# Reshaping an antibody Fv against a GIY-YIG nuclease

Target, a GIY-YIG nuclease family protein from a Betaproteobacteria bacterium: MAHLSTRALAARARAAKRWYVYLILCRRGAIYTGIARNVAVRYAQHVAGTGARYTHANPPSCLLVKFACLNQSEASRMEAAIKRLAASDKRKLVDKTGATVRKLLFG

Starting Fv: VH: QVQLQQPGTELVKPGASVKLSCKASGYTFTFSDMHWVKQRPGQGLEWIGHIDLSDDKTNYNEKFKRMATLTVDKSSSTAYMQLSSLTSEDSAVYYCARISQRQGRKEDYWGQGTSVTVSS VL: EIQMTQTTSSLSASLGDRVTISCRASQDIIDDLNWYQQKPDGTVKLLIYYASKLASGVPSRFSGSGSGTDYSLTISNLEQEDIATYFCQQDLLSGPTFGGGTKLEIK

Predicted starting complex, target first:
């Protein structure tokens, strides 16, 4: 890490600012959908019971999937679209990629 | 252990059709997309399309839509790609691939490919 | 569609060398970039996903970097088994597209 170029440091800074949409499998099979810049931190908050009212009542079992988003606006649109999916379609998202999830959600 | 088994070779005549198989083992067949990829000799990889193994929904690269048909037989855990009206430009290796992002980790599994030769 | 360009089509290096293979996207792909290895026998394997994340079972001498439109695969301490063709692939939009490949040979 001692010899990172200006380009490498800029790339790391951009990656740290990236928005994600993510899905959590909760106990009894429920699926929670959220957006965050740091999914690992946000997931830890959910595990601790401080992330959301829903995941406090329905503790997480695992992180199912996350998708990088162009910006916060896309993350919000993807979150809303995912929340409209039937539970079985949400579970299929674990096998989707950036292109195929967008195809599924937005045609 | 996920394995995708494809036949090694197919020889077909111009204008004919061929149905390529991809038999899956070692994972839950109902939760993955099966992707198909073309590689002509000495050239790069082209995505053909995919089929959702749980509900049979397909998406195609527009370039291949008129000649490729993706299907699945769940009882045998086998995906199929039918290629029709073949020409010499369709001589290529055809791969199937399963792609997954389970628990935030990307895991891909590729078949060994079927070499299709279109020759009179 | 998003075009992926690998300007170096073949590369020769010695055992133990450090090799860098470049890939450029025609637009920002927000790190949704995979690297694949294709062995001479045709076997295809995922090496790097999401620009920099090491796939399961891949030796740590492989690494990926870059962001935006410019990405690189680096192989340190080159070994005989690394004789292969390396493809970059975007998976953000309009189905995945692949770079033309870089064939690596060992002197």

HC and LC mark the antibody's heavy and light chains, each numbered sequentially. Residues without a chain label belong to the target. Nothing was tested at the bench: all structures and effects on binding were computed.

The site combined a strand (L63 to A68), a helix-and-loop stretch (K92 to K103), and loop residues R18, C69 and L70. It was rich in basic side chains, with D95 an acidic exception. HC CDRs H1 and H2 faced K92 and K96, CDR-H3 reached D95 and the strand, and the LC covered R18, L70 and T97 to A99. Each design was made from, and compared with, the best so far, called the incumbent.

## 1. HC D55W/R98H and LC I30D

HC D55 formed a salt bridge with K92, and HC R98 another with D95. LC I30 rested against R18, A68, C69 and L70.

Predicted affinity was far lower, and the model could not place the antibody with confidence. The swaps removed complementary charges and put a carboxylate on a largely nonpolar patch. Any of them could have been responsible.

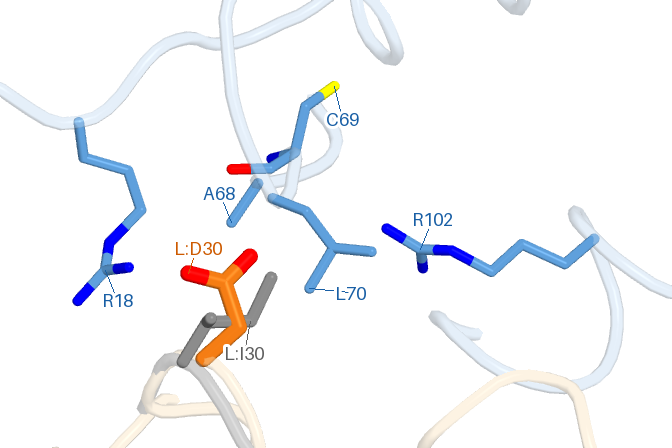
LC I30D overlaid on the earlier pose near R18, A68, C69, L70 and R102, with the old side chain gray, the new one orange and target residues blue. Each close-up shows one of several predicted models, with close polar atoms joined by dashes; the text goes by what most predictions agree on, which may be fewer bonds.

## 2. HC D52N

HC D52, in CDR-H2, was paired with the positive charge of K96.

This swap alone made the antibody much less likely to bind, by the model, and no reliable pose emerged. Asparagine keeps nearly the shape of aspartate but is neutral, so the negative charge was probably what this lysine-rich spot needed.

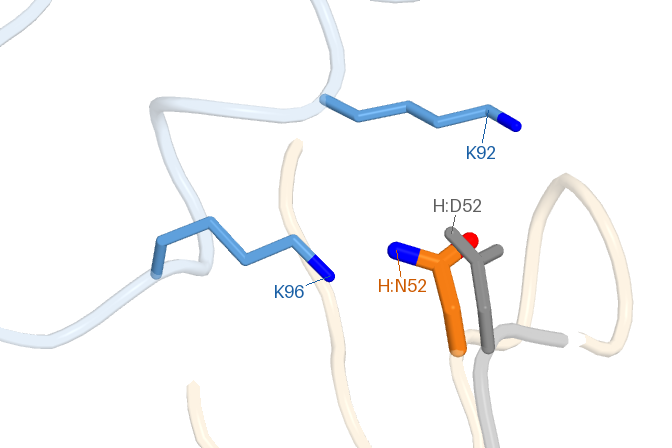
HC D52N overlaid on the earlier pose, beside K92 and K96.

## 3. HC D33Y/S54Y and LC D31S

HC D33 lay against K96 and formed a salt bridge with it. HC S54 hydrogen-bonded to K92, while LC D31 paired with R18.

Together the swaps were expected to hurt badly, and the binding geometry became uncertain. Lost acidic partners on both chains, or crowding by the tyrosines, could explain this.

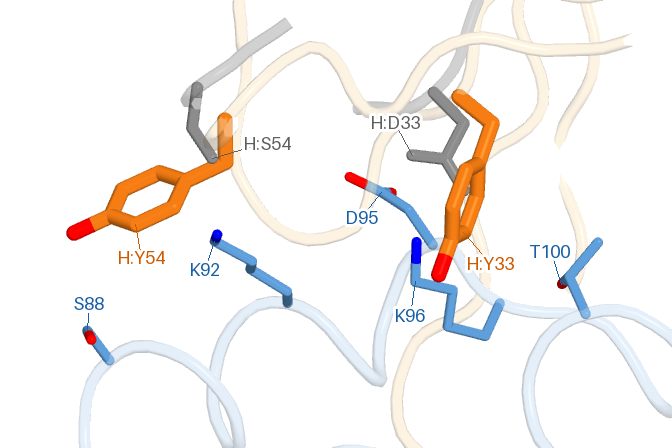
HC D33Y/S54Y overlaid on the earlier pose, with S88, K92, D95, K96 and T100.

## 4. HC D52S/Q101F and LC Y50R

HC D52 paired with K96. HC Q101 touched V65 and hydrogen-bonded to the backbones of V94 and K96, and LC Y50 only grazed A68.

The model rated binding far less likely. The antibody took a different pose, with HC S52 hydrogen-bonded to R91 and both HC F101 and LC R50 against D95. That arginine also sat near the like charge of K96. Trading an acid for a base probably suited this positive surface poorly, though the phenylalanine may have contributed.

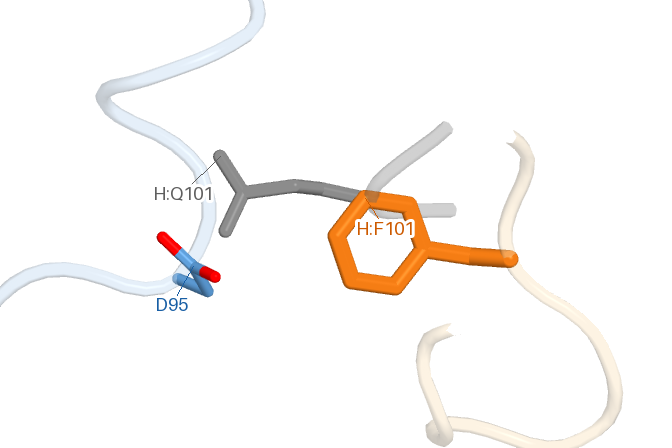
HC Q101F beside D95, with the old binder overlaid on the new pose.

## 5. HC Q103G

HC Q103, in CDR-H3, held the target strand through a backbone-to-backbone hydrogen bond with L64.

Predicted affinity rose, and this design became the incumbent. Glycine kept the same bond, which requires no side chain. The contacts did not explain the gain, but glycine may have let the loop settle more easily against the strand.

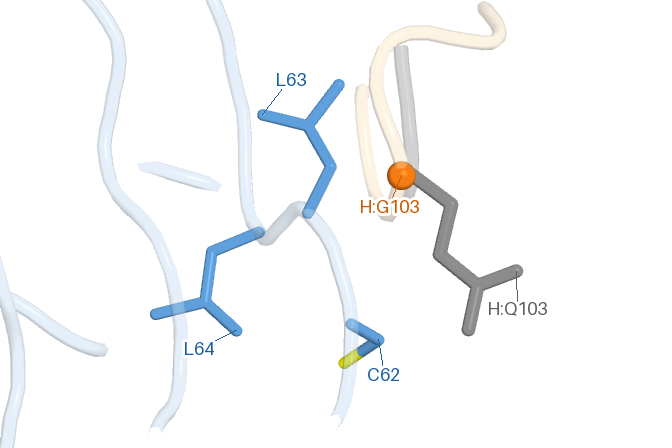
HC Q103G with C62, L63 and L64.

## 6. HC S32N/Q101H/R102V

HC S32 touched D95 and bonded to it through its own backbone. HC Q101 hydrogen-bonded to the main chain at V94 and K96, and HC R102 leaned on V94.

A large drop in predicted affinity followed. HC N32 still touched D95, without the bond, and HC H101 bonded to V94 but not K96. HC V102 found no lasting partner. The HC G103 bond to L64 also vanished, as did packing on K96 and T97, suggesting that CDR-H3 had been unseated.

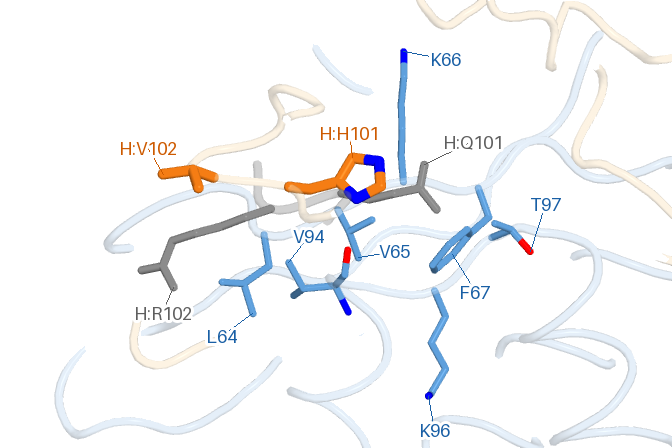
HC Q101H/R102V amid L64, V65, K66, F67, V94, K96 and T97.

## 7. HC F29V/I99V/D108S

HC I99 packed against T97. Neither HC F29 in CDR-H1 nor HC D108 in CDR-H3 touched the target consistently.

The trio was expected to help, and it joined HC Q103G in the new incumbent. HC V99 still met T97, and the other positions stayed out of contact. Smaller side chains may have changed how the loops sat, but the contacts revealed no cause and no single swap could be credited.

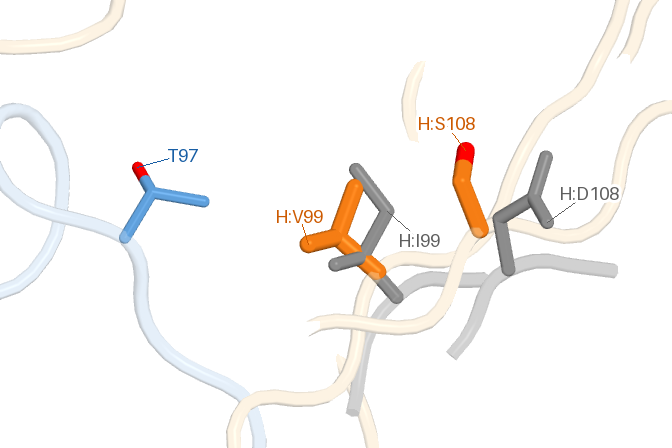
HC I99V/D108S, shown with T97.

## 8. HC D33N/D55E and LC D91F

HC D33 and HC D55 paired with K96 and K92, respectively. LC D91, in CDR-L3, packed against and hydrogen-bonded to T97, while its backbone bonded to those of G98 and A99.

By the model, this design was far less likely to bind, and it had no dependable pose. Neutralizing HC D33 or forcing a ring into the polar contact at T97 could each have been costly. Glutamate kept the charge at HC 55, but its longer reach was never tested alone.

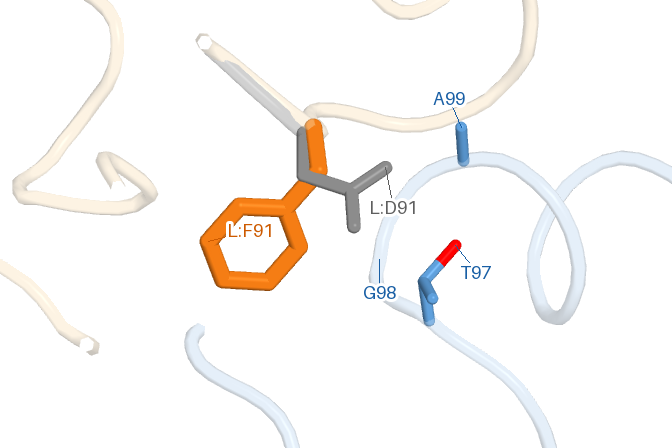
LC D91F overlaid on the earlier pose, next to T97, G98 and A99.

## 9. LC I30P/D31Y/P96R

LC I30 covered A68, C69 and L70, and LC D31 lay along R18 in a salt bridge. LC P96 only brushed A99.

Predicted affinity fell steeply. The pose shifted, leaving both new CDR-L1 residues without steady contacts. LC R96 paired with D89 but came near the positive K92, and LC D91 lost its hydrogen bond to T97. The new salt bridge apparently could not offset the lost CDR-L1 contacts.

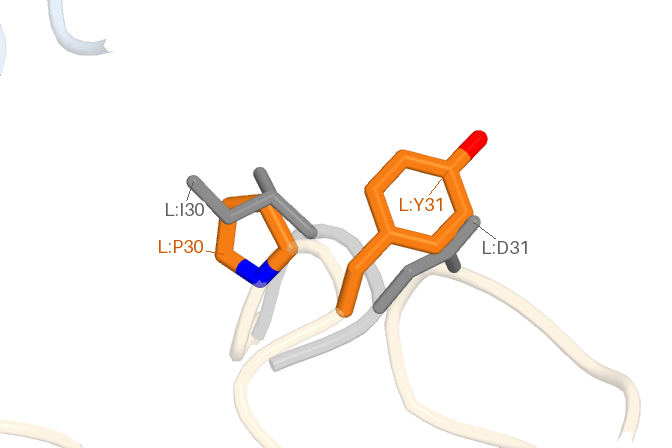
LC I30P/D31Y, with the old binder overlaid on the new pose and no target residue near enough to draw.

## 10. HC S54I/G103P and LC L93K

HC S54 hydrogen-bonded to K92, and HC G103 to the backbone of L64. LC L93 lightly touched A99 and R102.

These swaps were expected to hurt severely. In a shifted pose, HC I54 lost touch with the target and LC K93 merely grazed A99. HC P103 packed against L63, L64 and V65 without the backbone bond. Proline lacks an amide hydrogen and isoleucine a hydroxyl, so lost hydrogen bonding was a plausible cause.

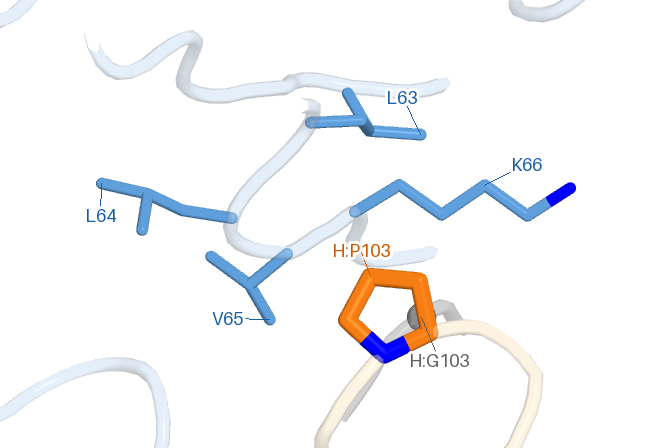
HC G103P alongside L63, L64, V65 and K66.

## 11. HC N59R/R102H and LC I30Y

HC N59 rested on K103, HC R102 on V94, and LC I30 on A68, C69 and L70.

The result was less likely to bind, by the model. HC R59 still met K103, while HC H102 left V94 and scarcely reached L64. LC Y30 touched R18 and L70 but gave up A68 and C69. CDR-H3 gained contacts with D95, V65 and K66 and lost others with K96 and T97. Poorer nonpolar fit may have outweighed the additions.

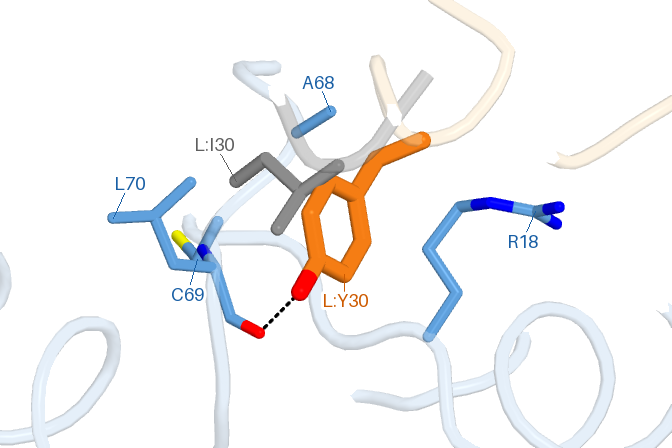
LC I30Y with R18, A68, C69 and L70.

## 12. HC R102L/G104D and LC Y50L

HC R102 packed against V94. HC G104 skimmed the strand from L63 to K66, and LC Y50 skimmed K66 to A68.

Predicted affinity was lower. HC L102 packed on L64 instead, HC D104 made only glancing contacts, and LC L50 had no stable partner. HC Q101 gained packing on V65, and HC G103 a backbone bond to L63. Like valine and histidine before it, leucine at HC 102 lost V94, hinting that arginine's long side chain mattered.

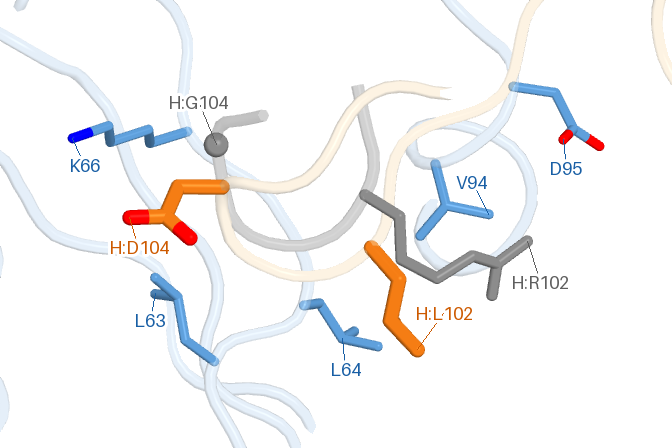
HC R102L/G104D among L63, L64, K66, V94 and D95.

## 13. HC G103S

HC G103 made its backbone hydrogen bond with L64.

The swap was expected to hurt, so glycine stayed. Serine preserved the bond, leaving no obvious explanation in the contacts. Even a small side chain may have constrained the loop in this setting.

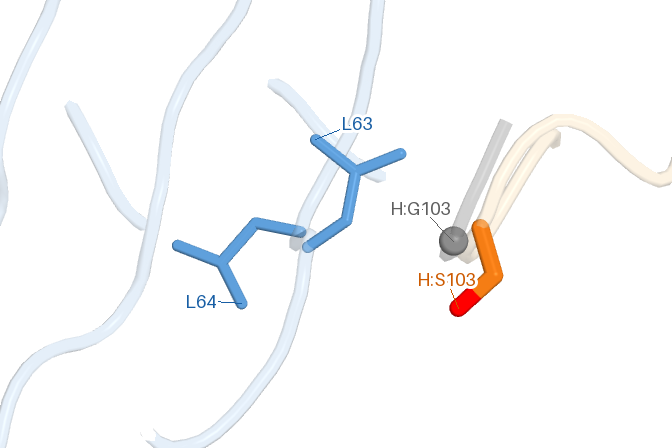
HC G103S next to L63 and L64.

## 14. LC L92Q

LC L92, in CDR-L3, packed against L70, and its backbone bonded to A99 and R102.

The model judged this design more likely to bind, and it took over as the incumbent. Glutamine left L70 but kept the backbone bonds, while packing against G98 and hydrogen-bonding to its main chain. New contacts also linked HC R102 to the V94 backbone, LC Y50 to K66, and the LC D91 backbone to T97. The HC lost some contact with K96 and T97. The amide probably helped by satisfying exposed backbone, which a leucine side chain cannot do.

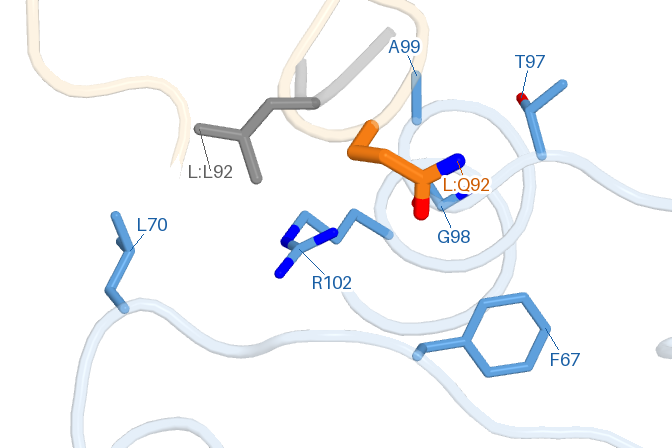
LC L92Q surrounded by F67, L70, T97, G98, A99 and R102.

## 15. HC G103S

The serine swap was repeated with LC Q92 in place, where HC G103 still bonded to L64.

Predicted affinity was essentially unchanged, and the incumbent remained. Serine kept that bond and added one to the L63 backbone, while LC I30 lost contact with C69. These changes may have balanced out. The cost of serine thus seemed to depend on the rest of the interface.

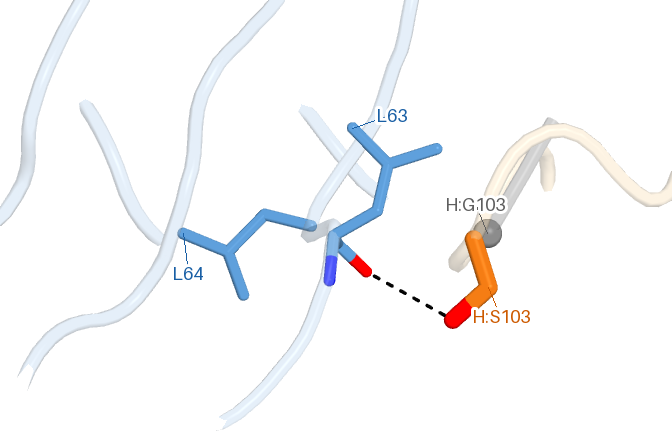
HC G103S beside L63 and L64.

## The resulting antibody

Design 14 was the best overall, carrying HC F29V/I99V/Q103G/D108S and LC L92Q. Its predicted affinity was far higher than that of the starting Fv, and its interface was modelled with confidence.

Final sequence: VH: QVQLQQPGTELVKPGASVKLSCKASGYTVTFSDMHWVKQRPGQGLEWIGHIDLSDDKTNYNEKFKRMATLTVDKSSSTAYMQLSSLTSEDSAVYYCARVSQRGGRKESYWGQGTSVTVSS VL: EIQMTQTTSSLSASLGDRVTISCRASQDIIDDLNWYQQKPDGTVKLLIYYASKLASGVPSRFSGSGSGTDYSLTISNLEQEDIATYFCQQDQLSGPTFGGGTKLEIK

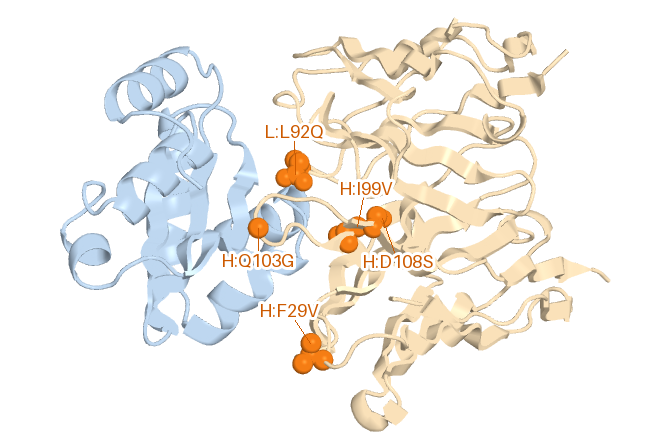
The final complex, with the target pale blue, the binder pale orange and side chains that differ from the start as orange spheres.

## What this target wants

The predictions favored acidic side chains facing the target's basic ones: HC D33, D52 and D55 at K92 and K96, and LC D28 and D31 at R18. The evidence was clearest for HC D52, the only one changed alone. HC R98 and R102 supplied the opposite charge at D95, with the latter also covering V94.

Backbone recognition carried much of the rest. The model preferred glycine at HC 103 against L64, with serine at best its equal, and glutamine over leucine at LC 92 beside G98. It also favored HC V29, V99 and S108 as a set. HC Q101 at V94, LC D91 at T97 and a branched nonpolar LC I30 on A68 to L70 looked worth keeping, although they were changed only in combinations.

The predictions argued against neutralizing the acids, adding positive charge near the lysines, and putting rings or proline where polar groups held the target.